# Fitting a Nanobody to a Ribonuclease P Protein

A protein surface that mixes oily side chains with charged ones poses a double problem: a binder must shield the nonpolar groups from water while leaving the charges solvated or paired. The site considered here, on the ribonuclease P protein component of an unclassified Oleiphilus, was such a surface, with aromatic residues on a helix, leucines and isoleucines on neighbouring strands, and lysines nearby.

Target sequence: MTETSDKTFPKSIRLLNAKDYSEVFSSVDIKISTQFFLCLARKRHDTNPRLGIIVAKKNVRLAVNRNRVKRLLRESFRHHKQDIPSYDIVLLAKHSSNQAEAEKISKELQYVWRKLKQKAKS

Starting nanobody: QVQLQESGGGLVQAGGSLRLSCVASGRTSGLQLMVWFRQAPGKERKFVAAILLDFTVYAESVKGRFTISRDNAKNTVHLQMNSLKPEDTAVYYCHSYDFDIDEDYWGKGTQVTVSS

Here is the predicted structure of the unmutated complex.
Amino acid sequence: MTETSDKTFPKSIRLLNAKDYSEVFSSVDIKISTQFFLCLARKRHDTNPRLGIIVAKKNVRLAVNRNRVKRLLRESFRHHKQDIPSYDIVLLAKHSSNQAEAEKISKELQYVWRKLKQKAKS
Amino acid sequence: QVQLQESGGGLVQAGGSLRLSCVASGRTSGLQLMVWFRQAPGKERKFVAAILLDFTVYAESVKGRFTISRDNAKNTVHLQMNSLKPEDTAVYYCHSYDFDIDEDYWGKGTQVTVSS
Repeated sequence: MTETSDKTFPKSIRLLNAKDYSEVFSSVDIKISTQFFLCLARKRHDTNPRLGIIVAKKNVRLAVNRNRVKRLLRESFRHHKQDIPSYDIVLLAKHSSNQAEAEKISKELQYVWRKLKQKAKS
Repeated sequence: QVQLQESGGGLVQAGGSLRLSCVASGRTSGLQLMVWFRQAPGKERKFVAAILLDFTVYAESVKGRFTISRDNAKNTVHLQMNSLKPEDTAVYYCHSYDFDIDEDYWGKGTQVTVSS
């Protein structure tokens, strides 16, 4: 099995360190809770959104499932980036995302991006 | 509906320790993010630490000295403050919000005063 490059999620669109996360938590502009995710977002003054992903062992026990949830999140973010407003976004996977079907996760992520866009205009 | 009550503040000498608690009561089912802020007189409120479920984050100025923790069973969050400095003097506020009804809650604050 050959590992594929993960260059589709470059550093420029990621929250990289504790400081990036604390900036979001210090001034949360948008909050969204769904069946599978908690979403917190803070407005950026840049042109691109950034994403920080939290998938804890406590919520998603098996590493293969954590990696799968992370991959689905990254793919959805990348595919919808043009429609996602310029926010620093923290997405935390809830326990209910454990072994959830990919199609359900993808639909819920589309809802999250739409809701973000909606709340960003107000 | 939800009340946040801070406790544990007081006067302490530099180098000392205090342990703050924030107890949430009422309908606490949607409270998953708990944040500590502090505000010195005439200054803007500043982030200190947060806990989102079990994920923790700290301001640079308190890393290594402060520890945030959660007692899941009691809807209580603690802030252990060690190696206190005069610049830590502030009113400390507990903040959270209910994701289910999209409402924010603030405690009324607890004074921490660090003397040299």

Residues are numbered sequentially along each chain, without an antibody numbering scheme. Each candidate carried one mutation and was compared with the parent sequence, meaning the best design up to that point. All structures and effects on binding were computed, and none was checked by experiment.

## 1. Asp104 to Phe

Asp104, in the binder's CDR3, formed a salt bridge with target Lys31. With Phe in its place, the modelled interface deteriorated sharply, and no reliable binding geometry emerged. Phenylalanine cannot balance a lysine's charge, although the lost ion pair may not have been the whole explanation.

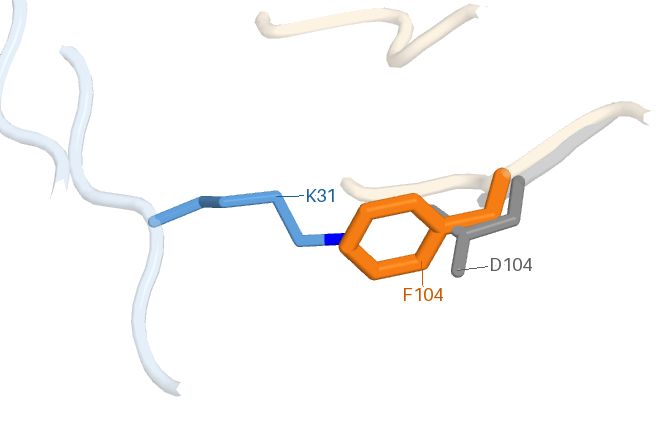
Asp104 to Phe near target Lys31, overlaid on the parent pose, with the old side chain gray, the new one orange and target residues blue. These views use one predicted model apiece and draw its polar contacts as dashes; only those that persist from model to model count as bonds in the text.

## 2. Phe55 to Gly

The ring of Phe55 in CDR2 rested against target Tyr21, Phe25 and Ile54. Mutation to Gly caused a large deterioration, leaving the nanobody's modelled position uncertain. Removing the side chain probably left this hydrophobic cluster uncovered, and glycine may also have loosened the loop.

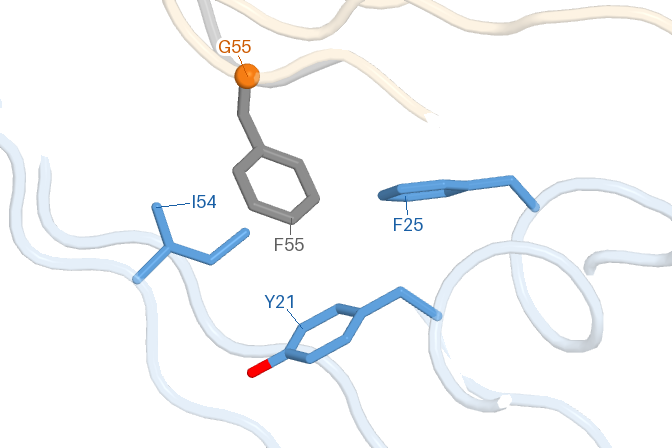
Phe55 to Gly, overlaid on the parent pose, with target Tyr21, Phe25 and Ile54.

## 3. Leu53 to Phe

Leu53 in CDR2 touched target Leu92. When it became Phe, the modelled interface deteriorated. The ring kept that contact and reached target Asn59, but binder Phe99 lost touch with target Ile32. Extra bulk in one loop may have disturbed the seating of another.

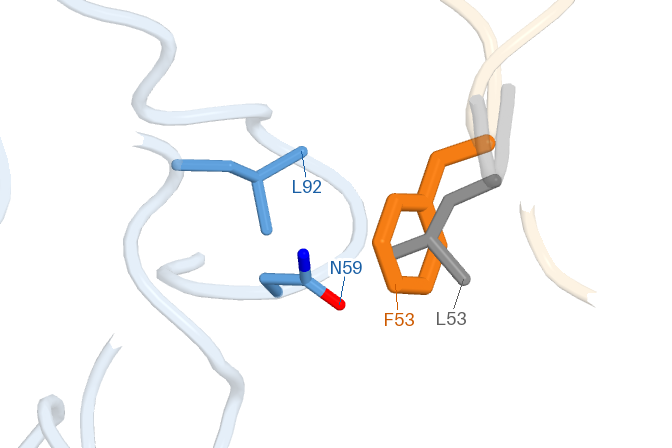
Leu53 to Phe beside target Asn59 and Leu92.

## 4. Val57 to Pro

Val57 in CDR2 lay along the target helix at Tyr21, Ser22 and Phe25. Proline made the modelled interface deteriorate severely, and the complex could not be predicted with confidence. Because proline restricts the backbone and lacks an amide hydrogen, it plausibly distorted this stretch of the binder.

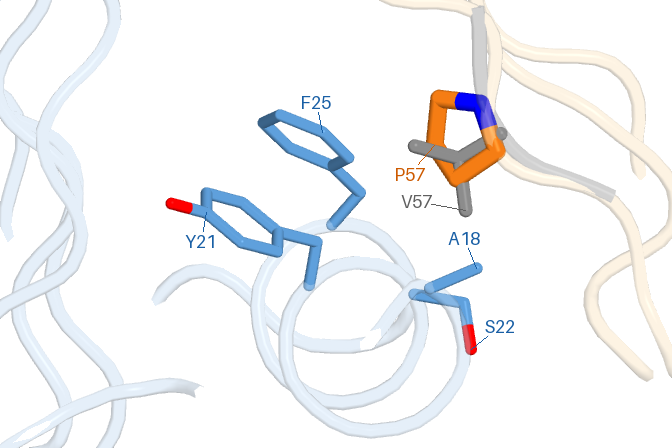
Val57 to Pro, overlaid on the parent pose, with target Ala18, Tyr21, Ser22 and Phe25.

## 5. Leu52 to Tyr

Leu52 in CDR2 nestled among target Phe25, Leu38, Leu40 and Leu92. The modelled interface deteriorated on mutation to Tyr. The new residue retained target Leu38 and Leu92 and hydrogen-bonded to Asn59, but gave up Phe25 and Leu40. The nanobody also shifted, separating its Gln32, Leu53 and Phe55 from target Leu38, Leu92 and Tyr21, respectively. The hydrogen bond apparently could not repay the lost packing.

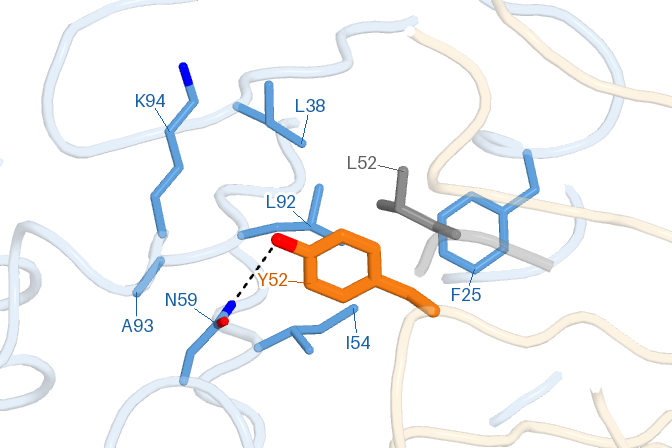
Leu52 to Tyr among target residues including Phe25, Leu38, Asn59 and Leu92.

## 6. Leu52 to Ser

The same binder leucine, with its contacts to target Phe25 and the strand leucines, was next changed to Ser. The modelled interface deteriorated greatly, and no dependable arrangement was found. Serine was probably too small and polar for this oily space. Together with the tyrosine result, this suggested a need for both suitable size and nonpolar character.

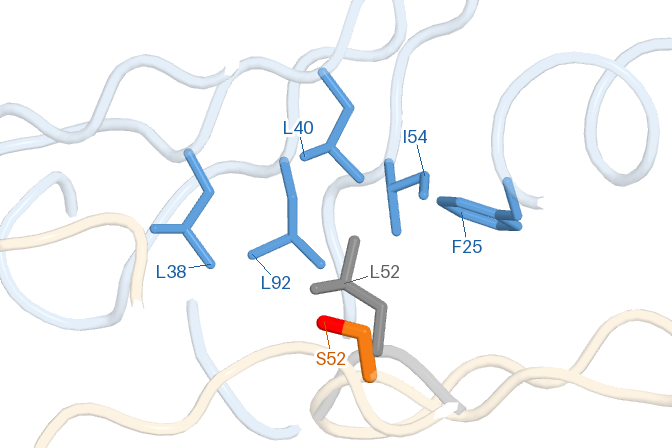
Leu52 to Ser, overlaid on the parent pose, with target Phe25, Leu38, Leu40, Ile54 and Leu92.

## 7. Phe99 to Trp

Phe99 in CDR3 spread across target Lys31, Ile32, Ser33, Leu38 and Leu40. Enlarging it to Trp led the modelled interface to deteriorate. Tryptophan touched the same residues, so the contacts did not explain the difference.

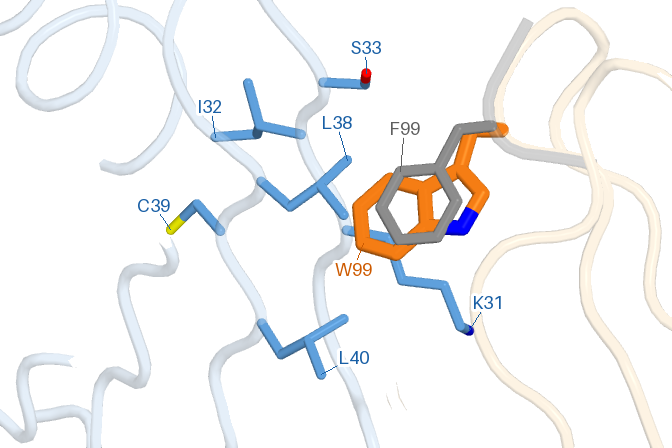
Phe99 to Trp against target Lys31, Ile32, Ser33, Leu38, Cys39 and Leu40.

## 8. Ala50 to Phe

The methyl group of Ala50 in CDR2 met target Phe25. Introducing Phe brought a steep deterioration of the modelled interface, with no trustworthy placement of the binder. Aromatic rings often pair well, but a gap that alanine could already span probably had no room for one.

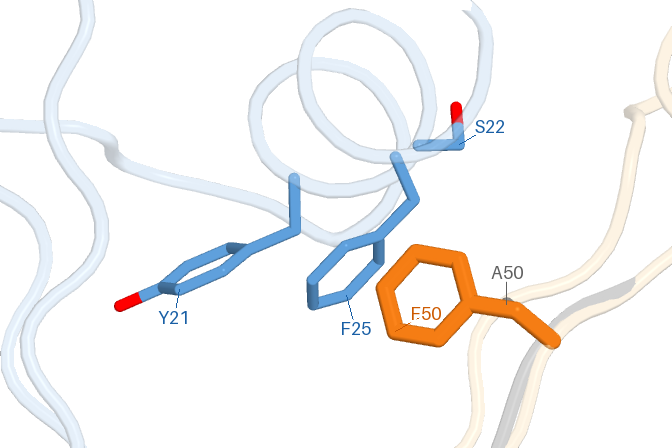
Ala50 to Phe, overlaid on the parent pose, with target Tyr21, Ser22 and Phe25.

## 9. Asp102 to Gly

Asp102 in CDR3 only grazed target Lys31. With Gly there, the modelled interface was essentially unchanged, and the parent sequence was retained. Glycine made similarly marginal contact, suggesting that the aspartate contributed little in this parent.

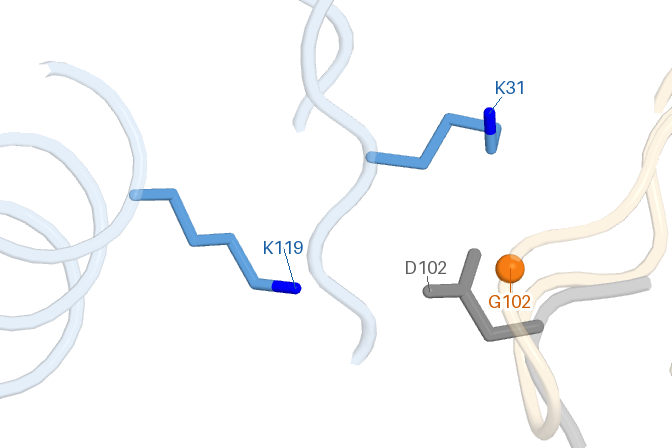
Asp102 to Gly with target Lys31 and Lys119.

## 10. Leu33 to Thr

Leu33 in CDR1 leaned against target Phe25 and Leu40. Changing it to Thr made the modelled interface deteriorate. Threonine merely brushed target Leu38, while binder framework residues Phe37 and Phe47 lost target Ser26 and Ser22, respectively. Binder Gln32 exchanged its contact with target Leu38 for hydrogen bonds to Ser33 and Lys94, and binder Leu53 also reached that lysine. These gains seemingly did not replace the nonpolar cover that leucine had supplied.

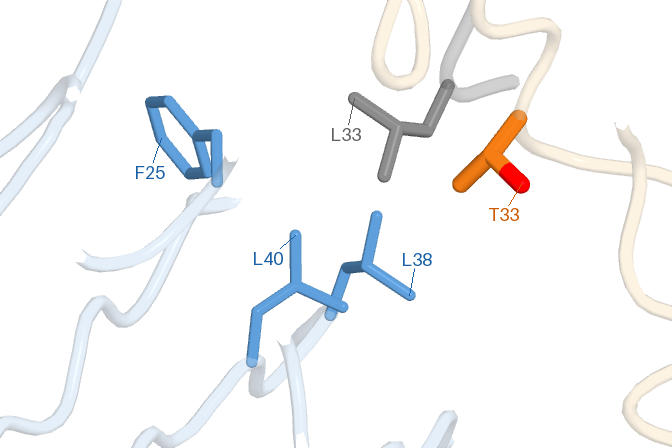
Leu33 to Thr near target Phe25, Leu38 and Leu40.

## 11. Phe55 to Leu

Binder Phe55, the partner of target Tyr21, Phe25 and Ile54, was changed to Leu. The modelled interface deteriorated drastically, and no convincing binding mode remained. Since leucine and glycine both fared badly, hydrophobicity alone seemed insufficient. The reach and flat face of a ring probably mattered beside the target's own aromatics.

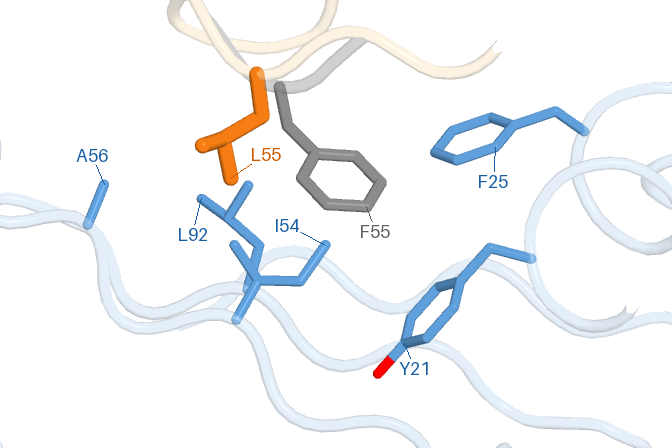
Phe55 to Leu with target Tyr21, Phe25, Ile54, Ala56 and Leu92.

## 12. Leu53 to Val

Binder Leu53, in contact with target Leu92, was shortened to Val. The modelled interface improved, and this candidate became the parent sequence. Valine still met target Leu92, and the contrast with phenylalanine suggested that a compact side chain fitted more easily. The salt bridge from binder Asp104 to target Lys31 disappeared, so that particular pairing was evidently dispensable here.

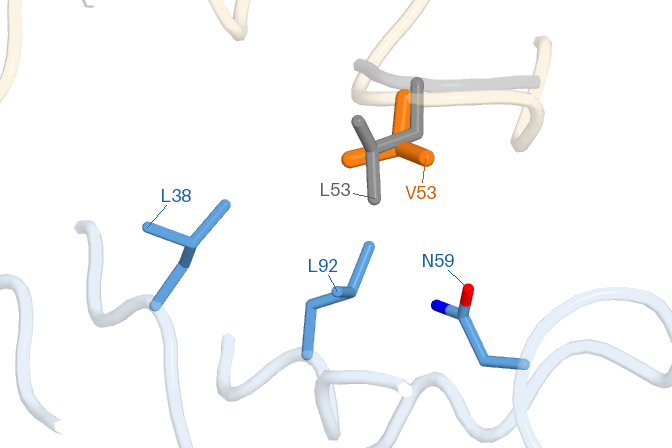
Leu53 to Val beside target Leu38, Asn59 and Leu92.

## 13. Asp98 to Gly

Asp98 in CDR3 had only glancing contact with target Lys31. On mutation to Gly, the modelled interface deteriorated sharply. The glycine backbone hydrogen-bonded to that lysine, and the nanobody moved, bringing its Val53 to target Lys58 and its Phe99 to target Lys94. Binder Leu33 and Leu52 both lost target Leu40, and Leu52 also lost target Phe25. The aspartate may have held CDR3 in a shape that supported this central packing.

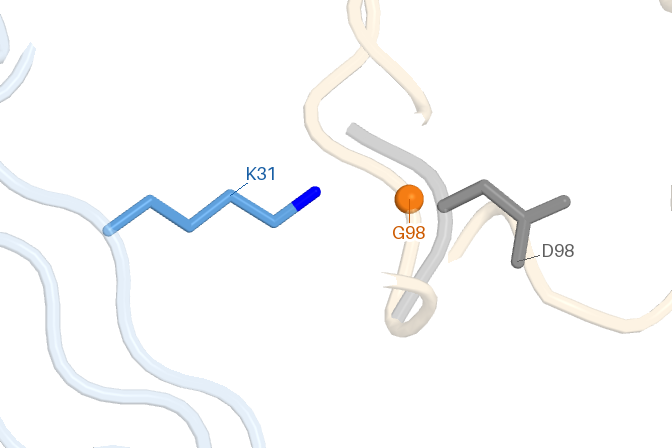
Asp98 to Gly near target Lys31, with the parent binder overlaid on the new pose.

## 14. Tyr97 to Leu

In the parent sequence, Tyr97 of CDR3 lay against target Val28 and Lys31 and hydrogen-bonded to the Val28 backbone. Replacing it with Leu improved the modelled interface, and the mutation was carried forward alongside Val53. Leucine kept both packing partners without the hydrogen bond. It may have fitted the valine and the lysine's hydrocarbon stem more comfortably, with no hydroxyl to strip of water.

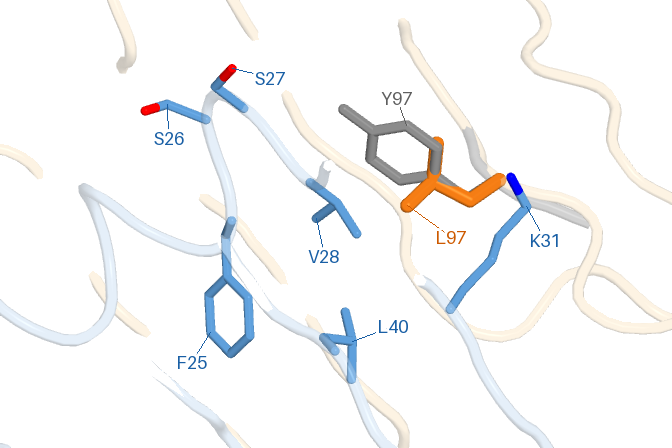
Tyr97 to Leu among target residues including Phe25, Val28, Lys31 and Leu40.

## 15. Gly30 to Asp

Gly30 in CDR1 made no persistent contact with the target. Mutation to Asp left the modelled interface about the same and was not kept. The aspartate found no lasting partner either. Target Lys31 traded the salt bridge it now had with binder Asp102 for backbone hydrogen bonds from binder Asp98, Ile101 and Glu103, perhaps an even exchange.

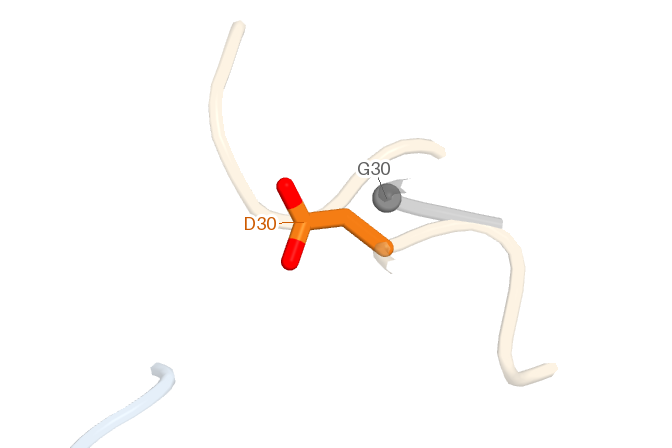
Gly30 to Asp, with no target residue near enough to be drawn.

## 16. Val57 to His

Binder Val57 now sat against target Ala18, Ser22 and Phe25. With His substituted, the modelled interface deteriorated. Histidine kept those neighbours, added target Tyr21, and hydrogen-bonded to the Ala18 and Ser22 backbones and the Ser22 side chain. Binder Phe47, Phe99 and Asp102 gained interactions with target Phe25, Ile32 and Lys119, respectively, but binder Phe55 parted from Tyr21. That loss, or the cost of burying a polar ring, may have outweighed the gains.

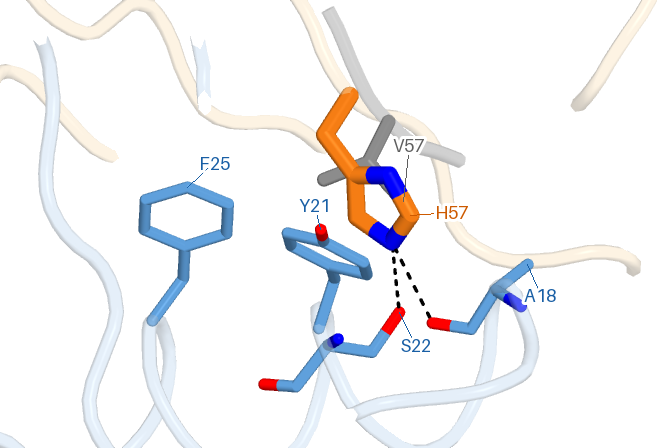
Val57 to His against target Ala18, Tyr21, Ser22 and Phe25.

## 17. Val57 to Trp

The same binder valine, adjoining target Ala18, Ser22 and Phe25, was changed to Trp. A deterioration of the modelled interface followed. Tryptophan covered target Ala18, Tyr21, Phe25 and Ile54, while binder Phe55 lost target Tyr21 and Phe25 and met Ala56. As with histidine, a larger residue appeared to compete with Phe55 for its partners.

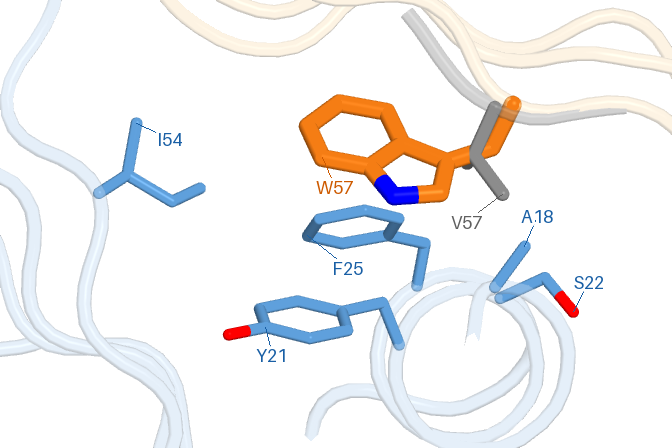
Val57 to Trp against target Ala18, Tyr21, Ser22, Phe25 and Ile54.

## The resulting design and what the site favours

The best design combined Leu53 to Val with Tyr97 to Leu, and its modelled interface was greatly improved over the start and confidently predicted.

Final sequence: QVQLQESGGGLVQAGGSLRLSCVASGRTSGLQLMVWFRQAPGKERKFVAAILVDFTVYAESVKGRFTISRDNAKNTVHLQMNSLKPEDTAVYYCHSLDFDIDEDYWGKGTQVTVSS

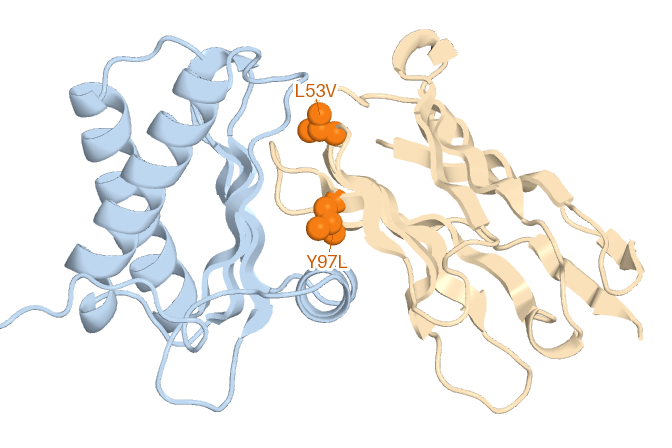
The final complex, with the target pale blue, the binder pale orange, and the mutated side chains Val53 and Leu97 as orange spheres.

The predictions favoured a closely fitted nonpolar cover over target Phe25 and its neighbours Tyr21, Leu38, Leu40, Ile54 and Leu92. On the binder, this meant leucines at positions 33 and 52, an aromatic ring at 55, and Phe in preference to Trp at 99. Around them, the smaller nonpolar options did best: Ala at 50, Val at 53 and 57, and Leu at 97.

Binder Gln32, Phe37, Phe47 and Asp54 also touched the target but were never varied. In CDR3, the predictions favoured keeping Asp98 and Asp104, even though Asp102 supplied the final salt bridge to target Lys31.

The changes to avoid, according to the models, were shrinking the central hydrophobic residues or making them polar, crowding positions 50, 53 and 57 with rings, and placing proline at 57 or glycine at 98. Added hydrogen bonds did not rescue candidates that disturbed the packing around target Tyr21, Phe25 and Leu40.